# Side-chain choices in a nanobody against FliS

The target was the flagellar secretion chaperone FliS from Nitrospirota.

Target sequence: MLTSYTRQYQQTQIMTSSGVQIVVLLYDAAIQSIELARRGIETNNLQDKGRFLGRAISIVGELNSVLDFERGGEIARSLRRLYEYMLTELVAANARHNTRHLDGPLRCLTTLRDGWREVAAQQQTPVAAGR

Starting nanobody, numbered sequentially along the chain: EVQLVESGGGLVQAGGSLRLSCVASGIDISDDELAWYRQPPGNERDWVATIVGRVKVYADSVKGRFTVSRDNAKNTLYLQMNSLEPEDTATYYCWDDDNIIWGQGTLVTVSS

The predicted pose of the binder on its target:
């Protein structure tokens, strides 16, 4: 379901192939930041927690802010709802010092990133086999 | 010198509205993660709202009643508080997560 969101969104031709690769890099950075923030909470390192959750929040916020609702339609609105869910949980993890809030965003980001990677790989492969 | 200064607190009747301001000096907050927290009398500081870029996120207890915003030209963070209830009584603090700095707080009292 979530991996199909990325394919459906790109089918509206909103992004170039280099744009899809940049999105994959942003997802990787957000995932890494969440993992580092989890370590910060677990080791009671408030500076690392704030730094890395702040980075993750900034990345997801940027992804949310650039959605194209005119071309993307209902798929773009579905992605917005997912990003808003993730932002709510990431903010709560920071505010409450609680790693439980990180599991949902990490799972969503990982699944969506895998979908974007499939889109990126298809865009780099010549279309020779009937499509 | 980096400073966050809240204002706009006061006494208001239940059902009323207030708008809090947090003016930053010595830093540019345009791209920062900014938040409002509140500390009810005798209780710990609770998160209220965060603004990150164009995205706004709220604690469940204030969603639909409070709106966070910023005016980058004035280097100011706002909290519009509508439909105030006595449990909203607290000292409200602004927080800049990027610079790790608190404001001094502004007291909001909601009478029933």
């Amino acid at each position: 379901m979530l991996t199909s969101y990325t394919r459906q969104y790109q089918q509206t031709q909103i992004m170039t192939s280099s744009g899809v690769q940049i999105v994959v890099l942003l997802y990787d950075a957000a995932i890494q930041s969440i993992e580092l923030a989890r370590r910060g909470i677990e080791t009671n390192n408030l500076q690392d927690k704030g730094r890395f959750l702040g980075r993750a929040i900034s990345i997801v916020g940027e992804l949310n802010s650039v959605l194209d609702f005119e071309r993307g339609g209902e798929i773009a609105r579905s992605l917005r709802r997912l990003y808003e869910y993730m932002l709510t949980e990431l903010v709560a993890a920071n505010a409450r010092h609680n790693t439980r809030h990180l599991d949902g965003p990490l799972r969503c980001l990982t699944t969506l990133r895998d979908g974007w990677r499939e889109v990126a790989a298809q865009q780099q492969t010549p279309v020779a086999a009937g499509r | 010198e980096v400073q966050l200064v809240e204002s706009g607190g006061g006494l208001v009747q239940a059902g009323g509205s207030l708008r809090l301001s947090c003016v930053a000096s010595g830093i540019d907050i345009s791209d920062d993660e900014l938040a409002w927290y509140r500390q009810p009398p005798g209780n710990e500081r609770d998160w209220v709202a965060t603004i990150v870029g164009r995205v706004k996120v709220y604690a469940d207890s204030v969603k639909g009643r409070f709106t966070v915003s910023r005016d980058n030209a004035k280097n100011t963070l706002y909290l519009q508080m509508n439909s105030l209830e006595p449990e909203d009584t607290a000292t409200y603090y602004c927080w800049d997560d990027d610079n790790i700095i608190w404001g001094q707080g502004t007291l909001v009292t909601v009478s029933s």

All structures and binding changes here were predicted by a computational model, not observed in experiments.

## 1. Candidate T50L

T50L, in CDR2, raised predicted affinity and became the incumbent. Like threonine, leucine lay against the target's Val91, but offered a larger, wholly nonpolar side chain. The pose shifted, and the binder's framework gained contacts: Tyr37 with target Ala95, Trp47 with target Thr88, and a salt bridge from Asp46 to target Arg96. The benefit may have come partly from this repositioning.

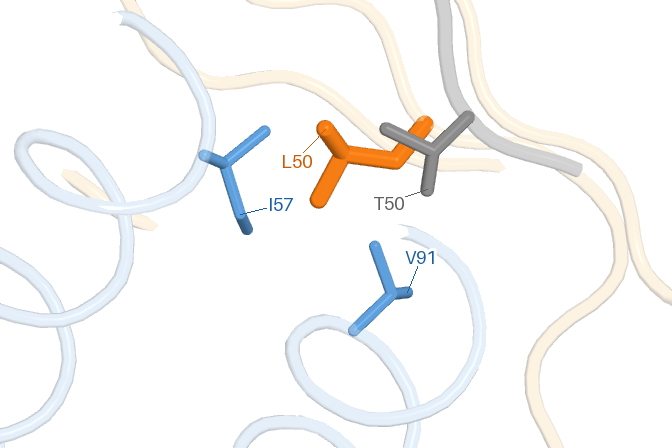
T50L beside target Ile57 and Val91, with the old side chain gray, the new one orange and target residues blue. Throughout, dashed lines are the polar contacts of just the one model drawn; the discussion ignores those that don't recur across predictions.

## 2. Candidate Y58K

Y58K, also in CDR2, was expected to hurt badly. Tyrosine had only grazed the target's Thr88, yet with lysine the model found no reliable binding arrangement. So faint a contact did not explain the loss; perhaps the ring supported the nanobody's own structure.

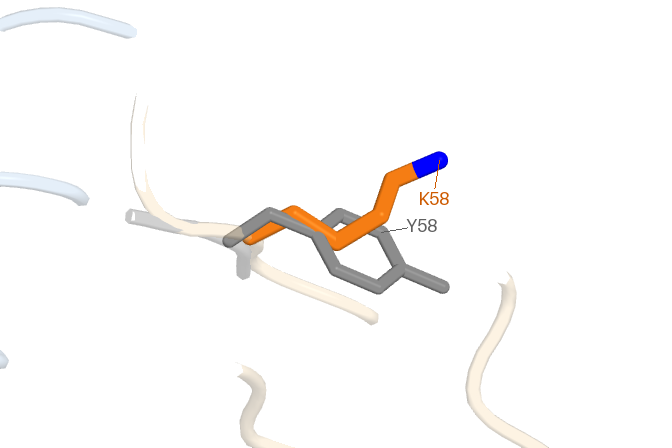
Y58K, with no target residue near enough to draw.

## 3. Candidate E33W

With E33W in CDR1, the nanobody was far less likely to bind, by the model. Glutamate had rested against the target's Gly54. A glycine can leave room on a helix for a large ring, but this candidate had no dependable pose.

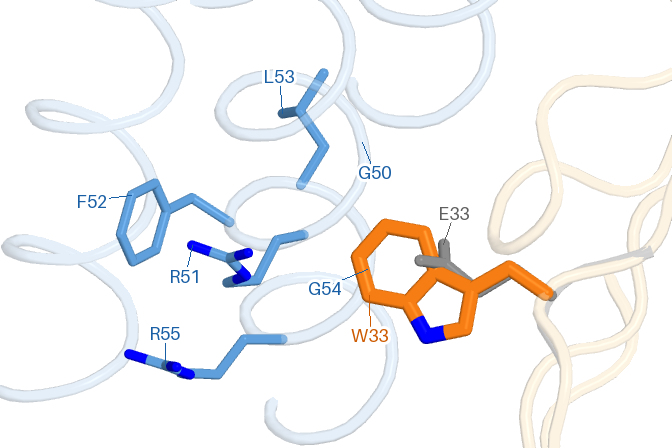
E33W overlaid on the earlier pose, near target Gly50, Arg51, Leu53 and Gly54.

## 4. Candidate I100D

The CDR3 substitution I100D was far inferior by the score. Isoleucine had lightly brushed the target's Leu46 and Gln47, whereas aspartate left the docking uncertain. A negative charge may have been poorly suited to the neighborhood of that leucine.

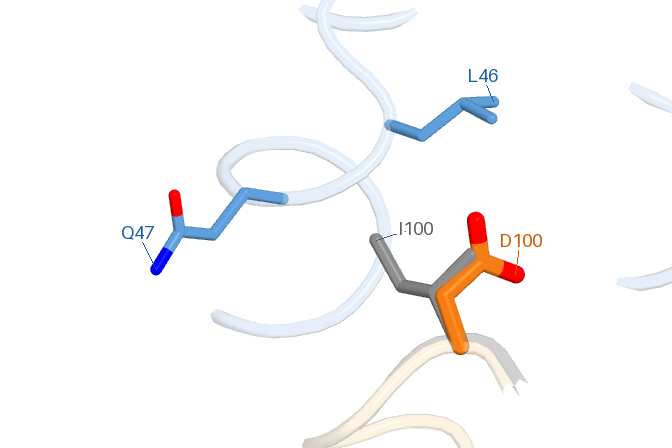
I100D overlaid on the earlier pose, beside target Leu46 and Gln47.

## 5. Candidate E33W/D97N

E33W/D97N, spanning CDR1 and CDR3, was predicted to bind more tightly and became the incumbent. Where glutamate had met only Gly54 of the target, tryptophan covered Gly50, Leu53, Gly54, Ile57 and Asn94. Binder Asn97 kept aspartate's hydrogen bond to target Asn94, without the charge. Elsewhere, binder Val55 reached target Ile57, while binder Trp47 lost target Ala92.

Because E33W alone had failed, D97N made the difference in the tryptophan's presence, possibly because a neutral amide was easier to bury near the ring. D97N was not tested alone, so the ring's share of the gain remained unknown.

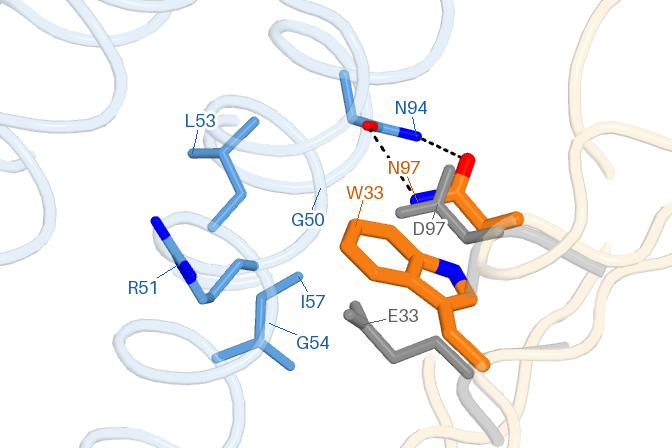
E33W/D97N with target Gly50, Arg51, Leu53, Gly54, Ile57 and Asn94.

## 6. Candidate K56T

K56T, in CDR2, left predicted affinity essentially unchanged, and the incumbent stayed. Neither lysine nor threonine made lasting contact with the target, which probably explained why size and charge mattered little here.

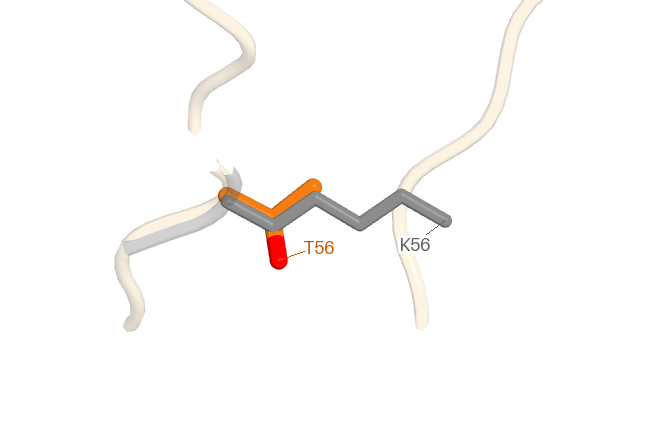
K56T, with no target residue within drawing range.

## 7. Candidate I100V

Predicted affinity fell sharply with I100V in CDR3. In the incumbent, isoleucine leaned on the target's Leu46; valine, one carbon smaller, held no persistent contact. The lost packing was a possible cause, although the penalty was large for so small a change.

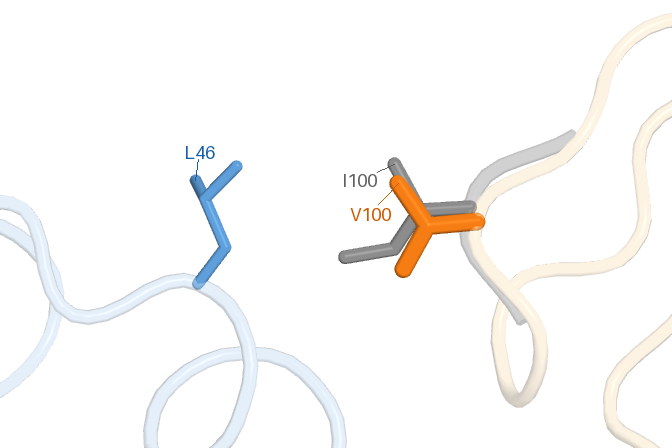
I100V beside target Leu46.

## 8. Candidate I100Y

I100Y, at the same position, was predicted to bind more weakly. Tyrosine preserved the packing against target Leu46 and added a hydrogen bond to that residue's backbone. The contacts therefore did not account for the decline: an extra hydrogen bond was no guarantee of improvement.

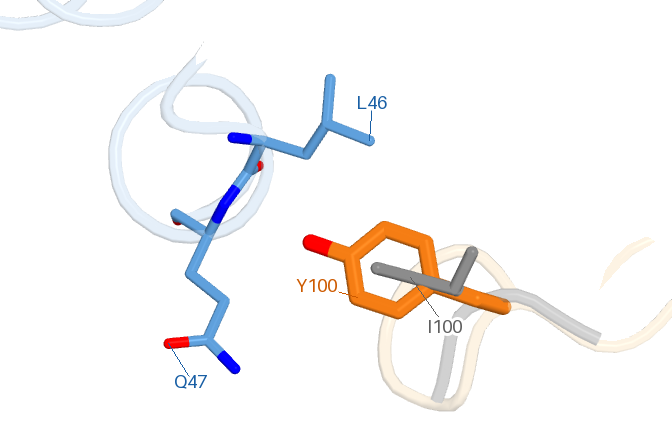
I100Y beside target Leu46 and Gln47.

## 9. Candidate V55M/I100W

V55M/I100W, in CDR2 and CDR3, was far inferior by the score. Binder Val55 had fitted against target Ile57 and Gly61, and binder Ile100 against target Leu46. With both enlarged, no credible complex emerged. Crowding was plausible, but neither substitution could be singled out.

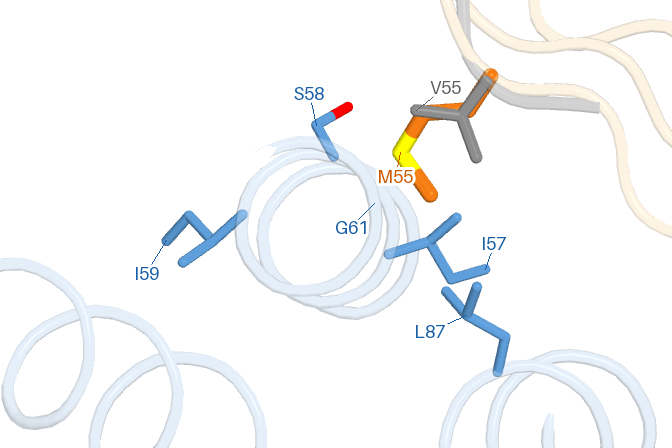
V55M overlaid on the earlier pose, near target Ile57, Ser58, Gly61 and Leu87.

## 10. Candidate N97Y

N97Y, in CDR3, made the nanobody much less likely to bind, by the model. It removed the amide that hydrogen-bonded to target Asn94, and the pose became unreliable. Tyrosine's hydroxyl sits at the end of a bulky ring and probably could not take over that short-range role.

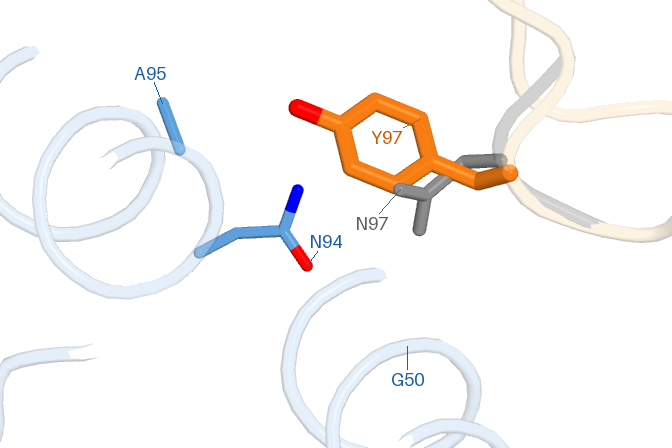
N97Y overlaid on the earlier pose, near target Gly50, Asn94 and Ala95.

## 11. Candidate N97Y/I100V

The CDR3 pair N97Y/I100V was expected to hurt severely. It replaced the binder's partners for target Asn94 and Leu46, and the model could not place the nanobody with confidence. Each substitution had been damaging alone, and neither rescued the other.

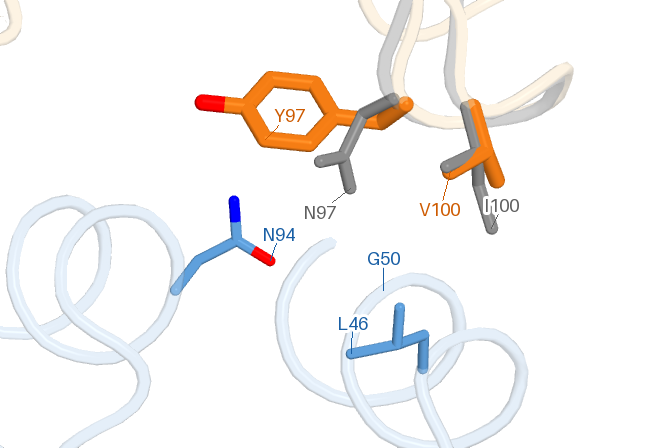
N97Y/I100V overlaid on the earlier pose, near target Leu46, Gly50 and Asn94.

## 12. Candidate W33R

W33R, in CDR1, caused a steep fall in predicted affinity. Tryptophan had spread across the target's Gly50, Leu53, Gly54, Ile57 and Asn94; arginine yielded no trustworthy pose. This largely nonpolar patch apparently suited a broad ring better than a flexible, charged chain.

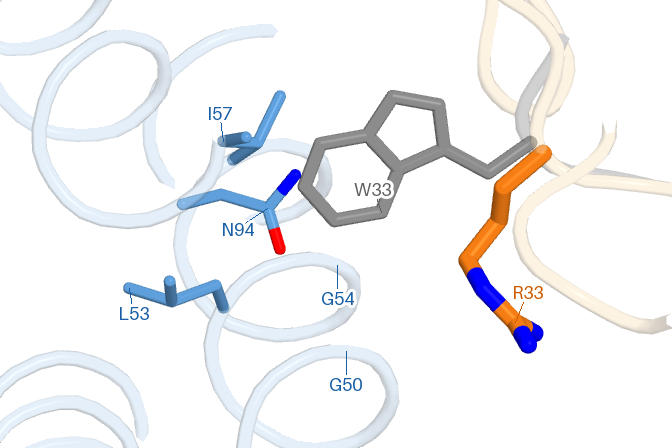
W33R overlaid on the earlier pose, near target Gly50, Leu53, Gly54, Ile57 and Asn94.

## 13. Candidate L50I

L50I, in CDR2, was predicted to bind much more tightly and became the incumbent. Both isomers packed against target Val91, so the contacts alone did not explain the gain. Isoleucine branches at the beta carbon, like the original threonine, but is nonpolar, like leucine. That combination may have suited both the binder's strand and the target's valine.

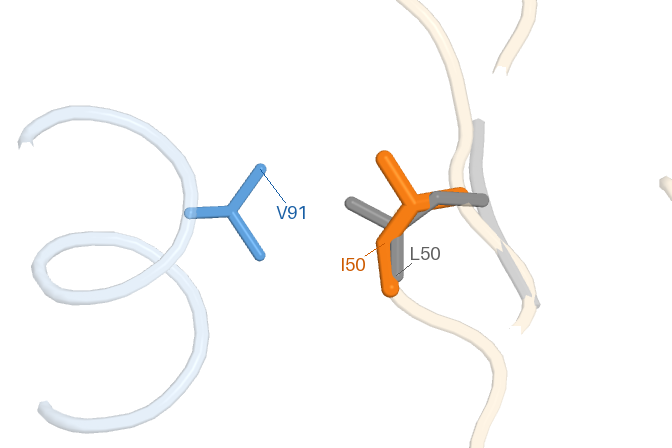
L50I beside target Val91.

## 14. Candidate N97S

N97S, in CDR3, was inferior by the score. Serine lost the hydrogen bond to target Asn94 and only skimmed target Gly50. Binder Val52 gained contact with target Ile57, evidently without compensating. Although polar, serine was probably too short to replace asparagine.

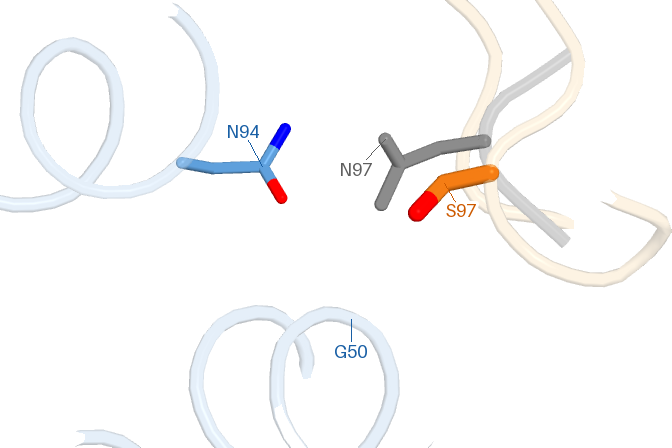
N97S near target Gly50 and Asn94.

## 15. Candidate N97L/D98F

Predicted affinity dropped heavily with N97L/D98F in CDR3. Previously, binder Asn97 had bonded to target Asn94, while binder Asp98 had no stable partner on FliS. The nanobody now docked differently, with Leu97 on target Gly19 and Phe98 on target Val66. Losing the polar bond or adding hydrophobic surface could have driven the move; the pair did not separate these effects.

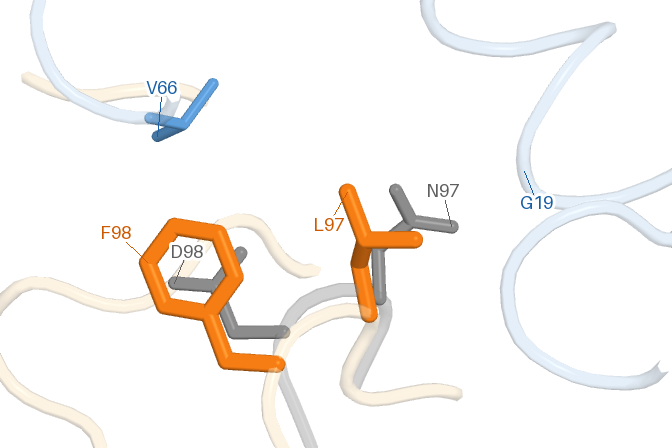
N97L/D98F near target Gly19 and Val66, with the old binder overlaid on the new pose.

## 16. Candidate I50L/V57I

I50L/V57I, both in CDR2, was predicted to bind far more weakly. Binder position 50 still touched target Val91, and binder position 57 still touched target Leu87 and Val91. However, binder Tyr37 lost target Ala95, and binder Trp47 lost target Thr88 and Ala95, while binder Val52 gained target Gly54 and Ile57. Undoing the favorable L50I could itself have explained the decline, so V57I could not be judged separately.

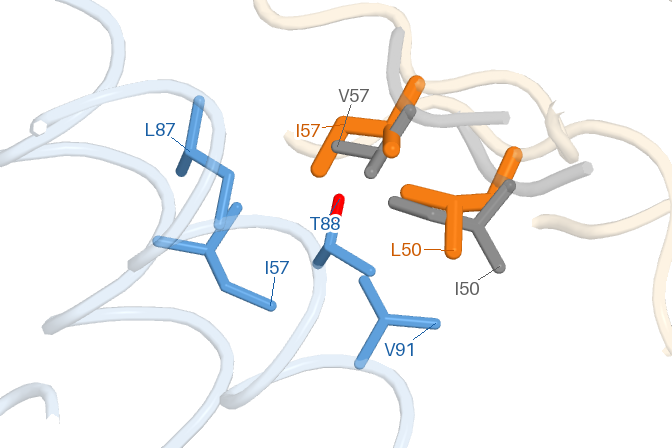
I50L/V57I with target Ile57, Leu87, Thr88 and Val91.

## 17. Candidate I100T

I100T, in CDR3, was about level by the score, and the incumbent was retained. Threonine gave up isoleucine's contact with target Leu46, just as valine had, yet without the penalty. Lost packing was therefore an insufficient explanation for I100V, although the incumbent had also changed between the two tests.

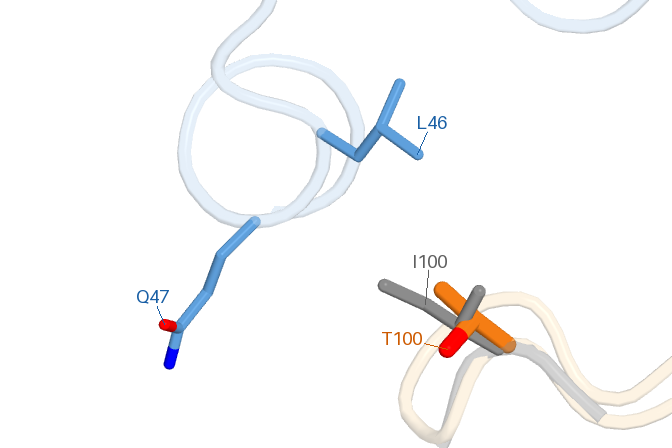
I100T near target Leu46 and Gln47.

## What the predictions favored against FliS

The best design came from candidate 13 and carried E33W/T50I/D97N. It was far superior to the start by the score, with a confidently modelled interface.

Final sequence: EVQLVESGGGLVQAGGSLRLSCVASGIDISDDWLAWYRQPPGNERDWVAIIVGRVKVYADSVKGRFTVSRDNAKNTLYLQMNSLEPEDTATYYCWDNDNIIWGQGTLVTVSS

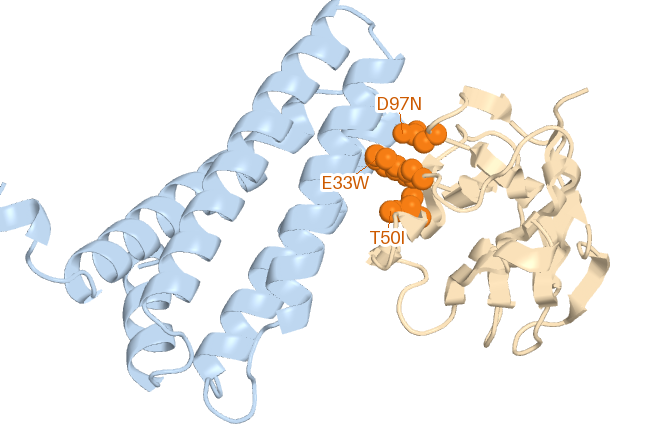
The final complex, with the target pale blue, the binder pale orange and side chains differing from the start as orange spheres.

The predictions favored nonpolar coverage of the target's helices, supported by a few polar links. Binder Trp33 supplied a broad ring over target Gly50, Leu53, Gly54 and Ile57, and succeeded only alongside a neutral Asn97, which hydrogen-bonded to target Asn94. Against target Val91, binder position 50 did best with beta-branched, nonpolar isoleucine.

Unchanged binder residues completed the surface. Val55 met target Ile57 and Gly61, Val57 met target Leu87 and Val91, Trp47 covered target Thr88, Val91 and Ala95, and Tyr37 also reached Ala95. Salt bridges joined binder Asp46 to target Arg96 and binder Arg54 to target Glu62, though their importance went untested.

On the binder, the model disfavored arginine at 33, lysine at 58, and serine or tyrosine at 97, as well as the pairs V55M/I100W and N97L/D98F. Position 56 tolerated threonine. Position 100 followed no simple rule: isoleucine or threonine served, while aspartate, valine and tyrosine were best avoided.